Substitutions in a minibinder against a Vibrio AAA family ATPase

The site on this AAA family ATPase from the Vibrio harveyi group posed a mixed chemical problem. Its largely helical surface set leucine, phenylalanine and valine beside histidines and charges of both signs, so a binder had to cover nonpolar side chains while accommodating their polar neighbours. All structures and binding effects described here were computed, and none was tested experimentally.

Target sequence: MINELQKLIEQNAITAIIGEPCTGKSWLLSHYSDKGVMIDNRYKAMESGSGEITLDQFLEAVNSEQKFVCLDESQLYKHHHIIELAKLILPQDKKLLIVSQFEESLPLKELIQACSEQNNAPISLLRLNSWSSESASPKSFEISSISLSF

Starting minibinder, 69 residues: NLENLEKVEGIKILAEQIREAKAAGGDPREISRLTKQMFRLYFELIDSPDVSEDDKRYAAIEISRAFRN

Predicted complex (target, then binder):
Amino acid sequence: MINELQKLIEQNAITAIIGEPCTGKSWLLSHYSDKGVMIDNRYKAMESGSGEITLDQFLEAVNSEQKFVCLDESQLYKHHHIIELAKLILPQDKKLLIVSQFEESLPLKELIQACSEQNNAPISLLRLNSWSSESASPKSFEISSISLSF
Amino acid sequence: NLENLEKVEGIKILAEQIREAKAAGGDPREISRLTKQMFRLYFELIDSPDVSEDDKRYAAIEISRAFRN
């Protein structure tokens, strides 16, 4: 299971990971903590009222030697920040993982356009539906690709 | 907008300085300082309410050139 999910994520430049709380989003991201820049501003948003991606986080994502950039709780971030970050890292052959509770909270159309202009690759959409305590892994998930209609 | 065009020019100048410093084997601290300055201008640009897509695209191209080998 994990190897299949990682192949999908690593095949495409951008992967959107969607799921309710406790469906395996954090488990999946944990497999990238050693090879990706992790951006999670949930606690900053709770404490300061703003969860926006910071200048220092943009700089780290672009300047790092690591090949993955992971945005957790992406429903907190401004769409233009997500889009502009993608535009900066994709030319470096980096991959973007965008994790959210809600598909509609993500600027997927604009991200597809950014991806299409550079390598014409689709965005992977991974929906995590439920978790299995028995296998310590997602119990049910769906995989699809999103591309622009031409 | 003249203010946004000045930011794009500032990003271009800083990107050129970063590339030259890297090529010359320059001080990593100075390269880091210039890079932070460049990203500060970029953040101000993309957060501007009247920024054009062309200005953002030109800025992103210059930034990418600063990180290209």

The starting binder met the target with its second and third helices. Its Phe39, Tyr42, Phe43, Ile63 and Phe67 covered a patch formed by target Leu55, Phe58, Leu59, Val62 and Leu88. Its Ile46, Asp47, Glu53 and Lys56 faced the more polar stretch of target His80, His81, Glu84 and Lys87. Each step modified the current lead, meaning the best design up to that point.

The first step, A60R, gave a variant predicted to be a stronger binder than the starting design. On helix 3, alanine had only grazed target Leu88. Arginine lay against target Lys87 and Leu88 and formed a salt bridge with Glu84, against which binder Tyr42 now also packed. These gains probably outweighed the nearby positive charge of target Lys87. This variant became the current lead.

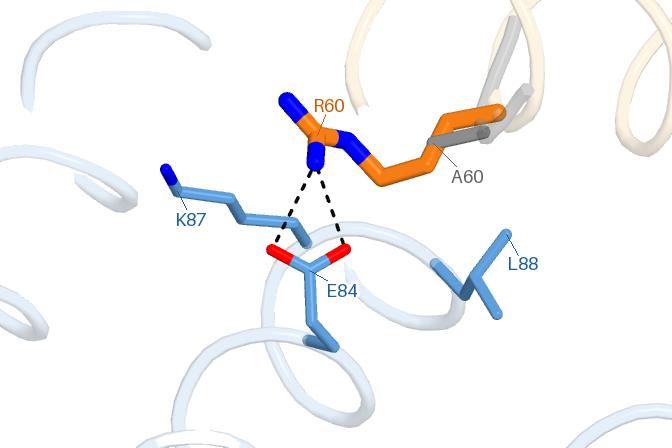
A60R is shown with the old side chain in gray, the new one in orange, and target Glu84, Lys87 and Leu88 in blue. Here and below, any dashes link polar atoms that lie close in one sampled model; the description keeps to bonds found in a majority of the models.

Under F39Y, predicted affinity held about steady. The helix 2 ring kept target Leu59 and Val62 but exchanged Phe58 for Asn63 and Leu88. Elsewhere on the binder, Ile46 reached target Phe58, Lys36 lost its salt bridge to target Asp56, and Phe67 lost its packing. The changes seemed to cancel, and Phe39 stayed.

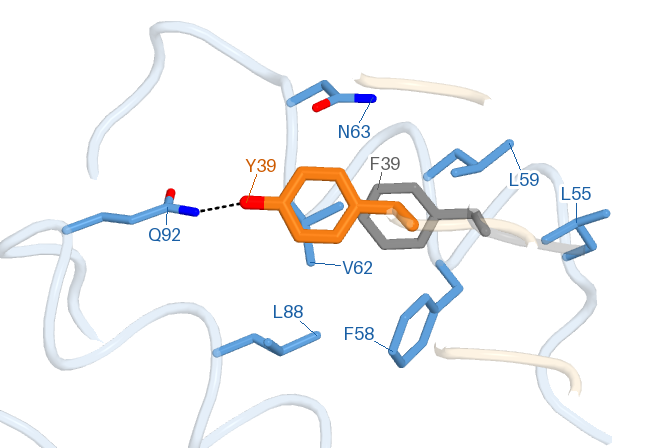
F39Y is shown among target residues including Phe58, Leu59, Val62, Asn63 and Leu88.

In the I63S variant, the binder's modelled hold on the target was much weaker. Isoleucine on helix 3 had rested on target Leu88, whereas serine found no lasting partner. Binder Tyr42 and Ile46 also lost packing, although Phe43 gained target Ile53. A small polar group apparently covered this nonpolar spot poorly.

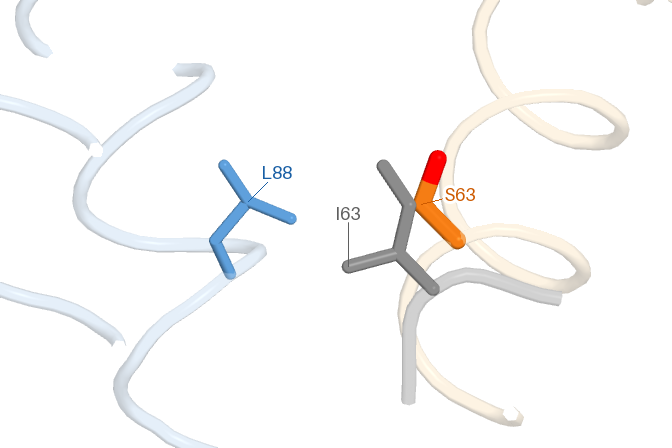
I63S is shown beside target Leu88.

Relative to the current lead, R60D made the design a far poorer binder in the prediction. No reliable bound arrangement emerged, so new contacts could not be read. Replacing arginine's salt bridge with a short acidic side chain plausibly introduced repulsion from target Glu84 and gave up the packing as well.

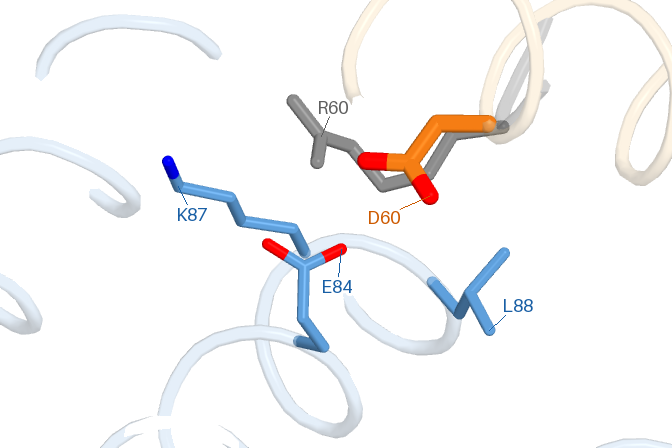
R60D is overlaid on the earlier design's pose, with target Glu84, Lys87 and Leu88.

Carrying R60Y, the binder was expected to attach much less firmly. Its placement on the target was again uncertain. Bulk alone seemed unable to replace arginine, whose flexible chain had followed target Lys87 and Leu88 while delivering a positive charge to Glu84.

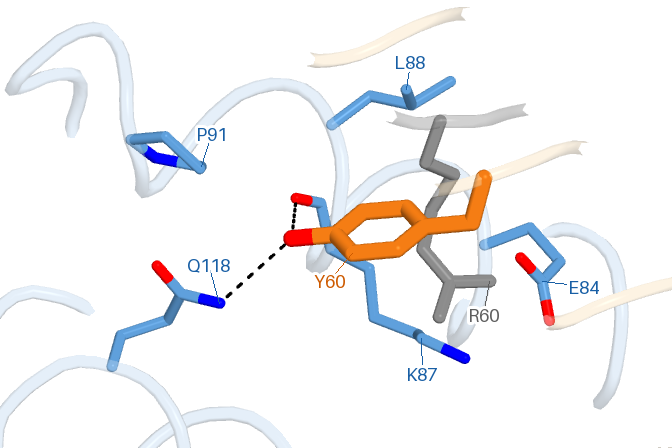
R60Y is shown with target Glu84, Lys87, Leu88, Pro91 and Gln118.

The binder bearing I63W was predicted to engage the target far less tightly than the current lead. Tryptophan kept the contact with target Leu88 and added Val62, but binder Tyr42 lost its packing against target Phe58 and Glu84. The large ring may have disturbed the fit of the neighbouring helix, so reaching more of the target brought no benefit.

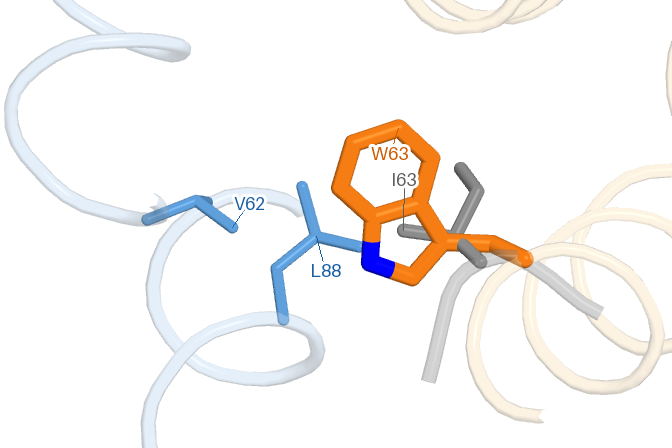
I63W is shown beside target Val62 and Leu88.

The R40A variant was essentially no different from the current lead in computed binding. Arginine on helix 2 had leaned on target Leu55, which alanine scarcely reached. That contact appeared to contribute little, and the substitution was not carried forward.

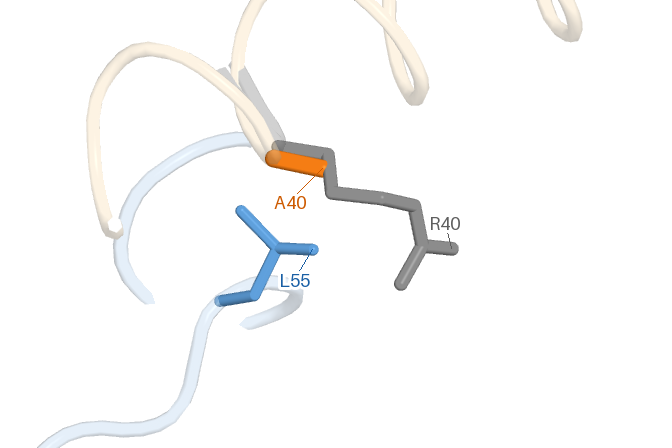
R40A is shown next to target Leu55.

Under F39A, modelled affinity stayed roughly level. Phenylalanine had covered target Phe58, Leu59 and Val62, while alanine retained only Leu59. The contacts did not explain why so much packing could go at so little cost. The current lead kept Phe39.

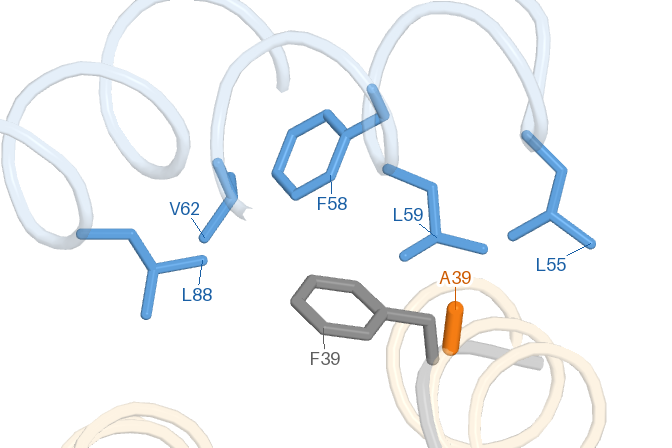
F39A is shown with target Leu55, Phe58, Leu59, Val62 and Leu88.

In the D47E variant, the predicted hold on the target was practically unchanged. The longer acid on helix 2 preserved the hydrogen bonds to target His80 and His81 and added packing against His80, while binder Ile46 lost touch with His81. Either carboxylate seemed able to serve the histidines, and Asp47 remained.

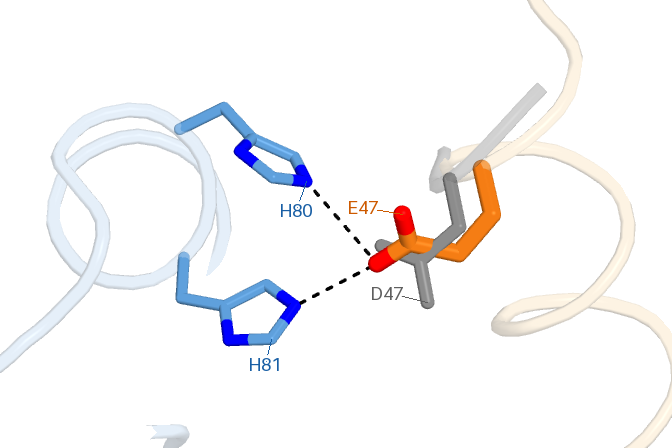
D47E is shown beside target His80 and His81.

Compared with the current lead, R60N yielded a poorer predicted binder. Asparagine made a hydrogen bond to the backbone of target Lys87 but gave up arginine's packing and its salt bridge to target Glu84. Binder Glu53 also lost its salt bridge to Lys87. The new bond was probably too little compensation.

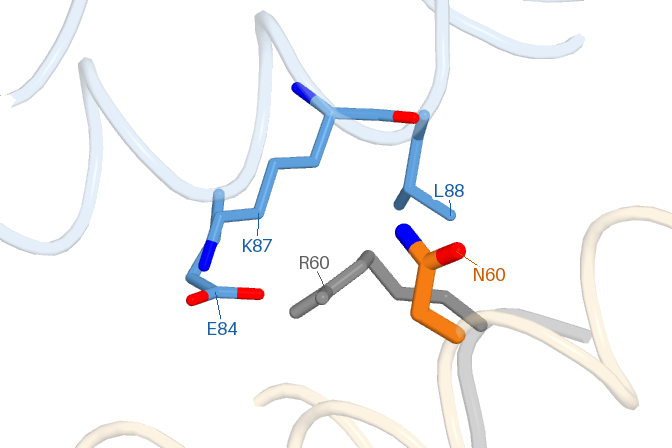
R60N is shown with target Glu84, Lys87 and Leu88.

With I46K, the binder was expected to attach far less firmly. Isoleucine on helix 2 had nestled against target His80, His81 and Glu84, and the variant gave no trustworthy complex. Although a nearby glutamate might seem to invite lysine, this spot may depend more on close nonpolar packing than on charge pairing.

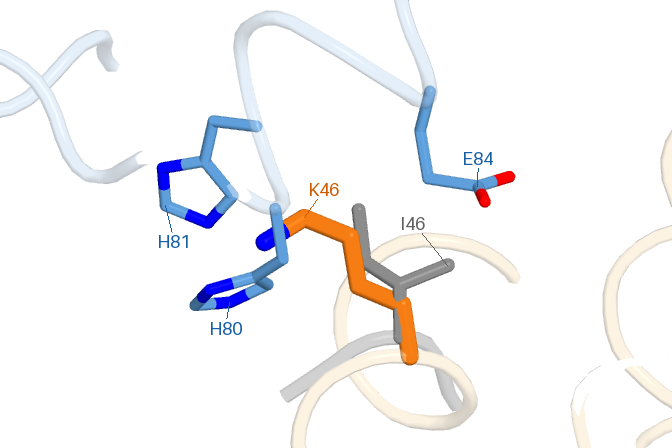
I46K is overlaid on the earlier design's pose, with target His80, His81 and Glu84.

The binder bearing I46G engaged the target much less tightly than the current lead in the prediction, and it could not be placed with confidence. Glycine removed the side chain that had met the target histidines and Glu84, and it may also have loosened helix 2. An unwelcome charge was thus unlikely to be the only hazard here.

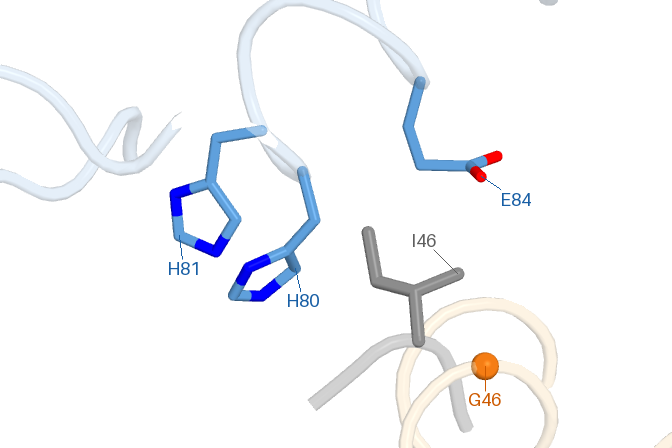
I46G is shown with target His80, His81 and Glu84.

The Y42N variant was computed to be a much weaker binder than the current lead. Asparagine on helix 2 still formed a hydrogen bond with target Glu84, but the ring's packing against target Phe58, Glu84 and Leu88 disappeared. Binder Lys56 lost its salt bridge and packing with Glu84, although Arg60 gained packing there and Glu53 no longer sat near that like charge. The hydrogen bond alone appeared insufficient.

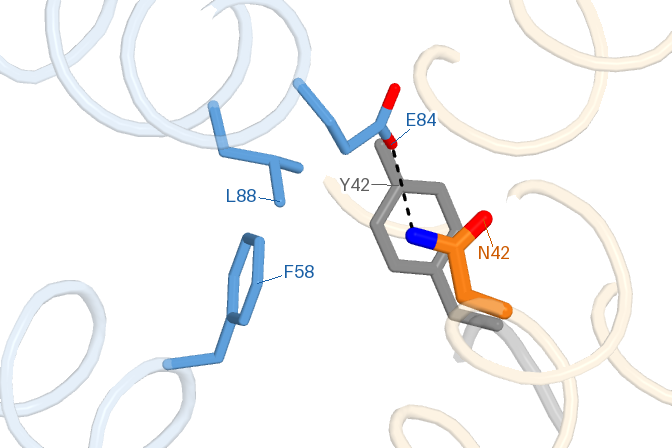
Y42N is shown with target Phe58, Glu84 and Leu88.

Under I63A, predicted affinity went down. Alanine lost the contact with target Leu88, and the salt bridge from binder Glu53 to target Lys87 also went. The penalty was milder than with serine or tryptophan, consistent with a position that preferred a nonpolar side chain of medium size.

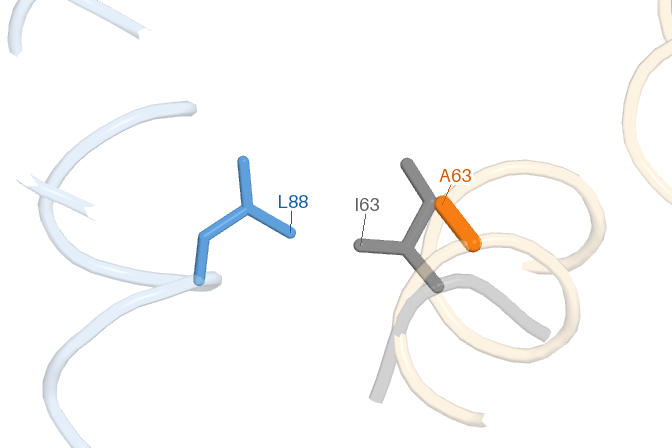
I63A is shown beside target Leu88.

In the R68I variant, the binder's modelled hold was about the same. This loop position near the binder's C terminus made no persistent target contact as either arginine or isoleucine, which probably explained its tolerance. The current lead still carried only A60R.

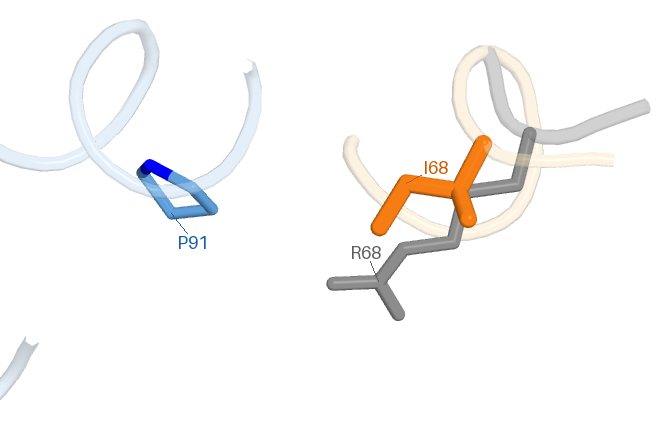
R68I is shown with target Pro91.

Relative to the current lead, F39S produced a far poorer predicted binder. Serine contacted target Leu55 and Leu59 in place of Phe58, Leu59 and Val62, and binder Tyr42 lost its packing against target Glu84. Since alanine had been tolerated, the missing ring could not by itself account for this. A hydroxyl held close to the backbone, unlike tyrosine's, may have been costly to bury, or serine may have supported the helix less well.

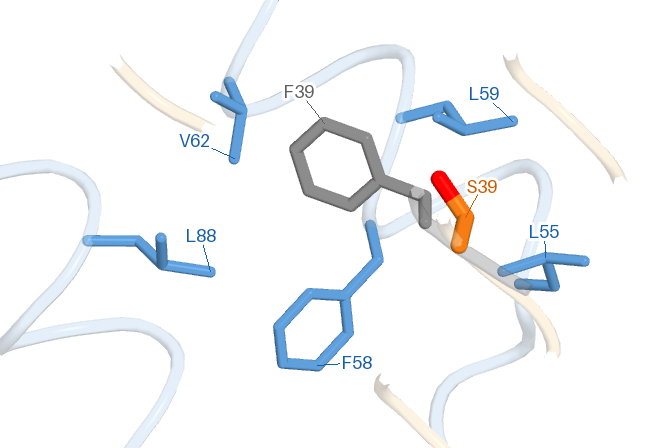
F39S is shown with target Leu55, Phe58, Leu59, Val62 and Leu88.

Carrying I46N, the binder was predicted to attach much less firmly. No dependable bound structure was available to compare with isoleucine's packing against target His80, His81 and Glu84. Asparagine is broadly similar in size but polar, so together with lysine and glycine it suggested a need for both bulk and nonpolar character.

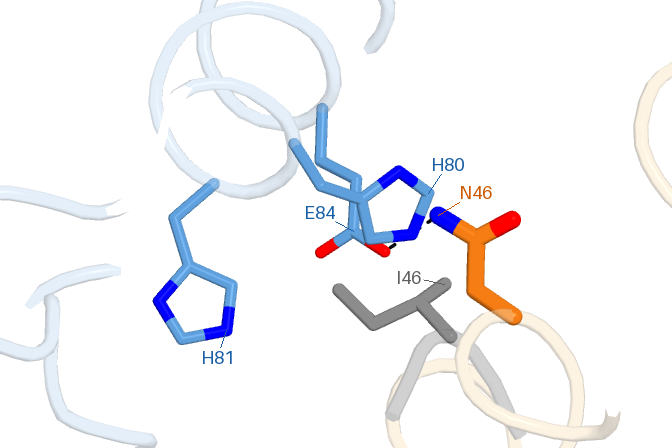
I46N is shown with target His80, His81 and Glu84.

The binder bearing F67L was predicted to engage the target more tightly than the current lead. Phenylalanine on helix 3 had lain against target Val62 and Asn63, whereas leucine only brushed those residues and Gln92. These lighter contacts did not explain the gain, though leucine may have suited the helix better or eased crowding. The variant, now carrying A60R/F67L, became the current lead.

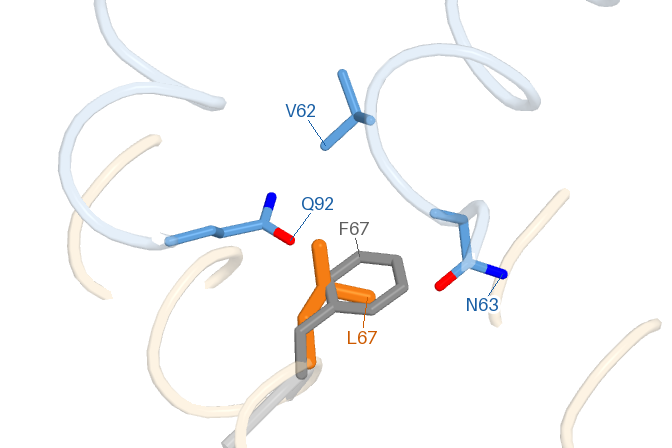
F67L is shown with target Val62, Asn63 and Gln92.

The Y42F variant was about equal to this new lead in computed binding. Phenylalanine lost the hydrogen bond to target Glu84 but kept the packing against Phe58, Glu84 and Leu88. Set beside Y42N, this implied that the ring mattered more than the hydroxyl. Tyr42 was retained.

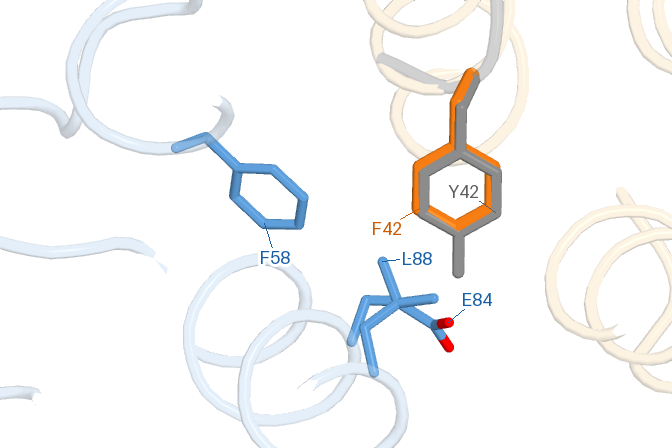
Y42F is shown with target Phe58, Glu84 and Leu88.

The best design overall was A60R/F67L, which had a confidently modelled interface and was predicted to bind far better than the start.

Final sequence: NLENLEKVEGIKILAEQIREAKAAGGDPREISRLTKQMFRLYFELIDSPDVSEDDKRYARIEISRALRN

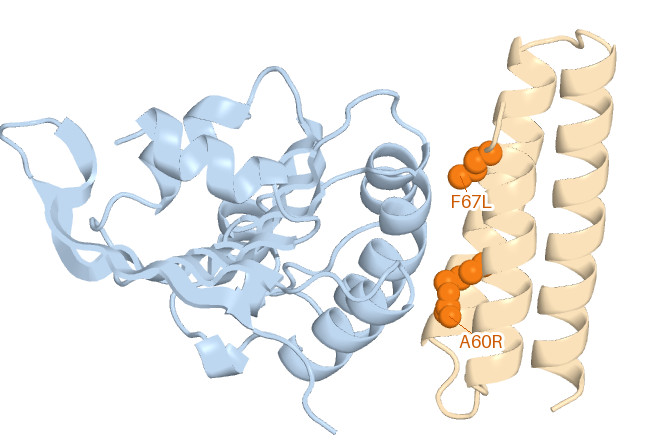
The whole final complex is shown with the target in pale blue, the binder in pale orange, and the side chains changed by A60R/F67L as orange spheres.

Taken together, the predictions favored a binder anchored by positions 42, 46, 60 and 63. They called for an aromatic ring at 42 against target Phe58, Glu84 and Leu88, isoleucine's nonpolar bulk at 46 against the target histidines and Glu84, and a medium aliphatic side chain at 63 on target Leu88. Arginine was the best residue tried at 60, where it combined packing with a salt bridge to target Glu84, and leucine was preferred to phenylalanine at 67. Binder Lys36, Phe43, Glu53 and Lys56 also contacted the target but were never varied.

The predictions left room for either acid at binder position 47, tyrosine or alanine at 39, alanine at 40 and isoleucine at 68. They argued against serine at 39, asparagine at 42, glycine or polar side chains at 46, aspartate, tyrosine or asparagine at 60, and side chains much smaller or larger than isoleucine at 63.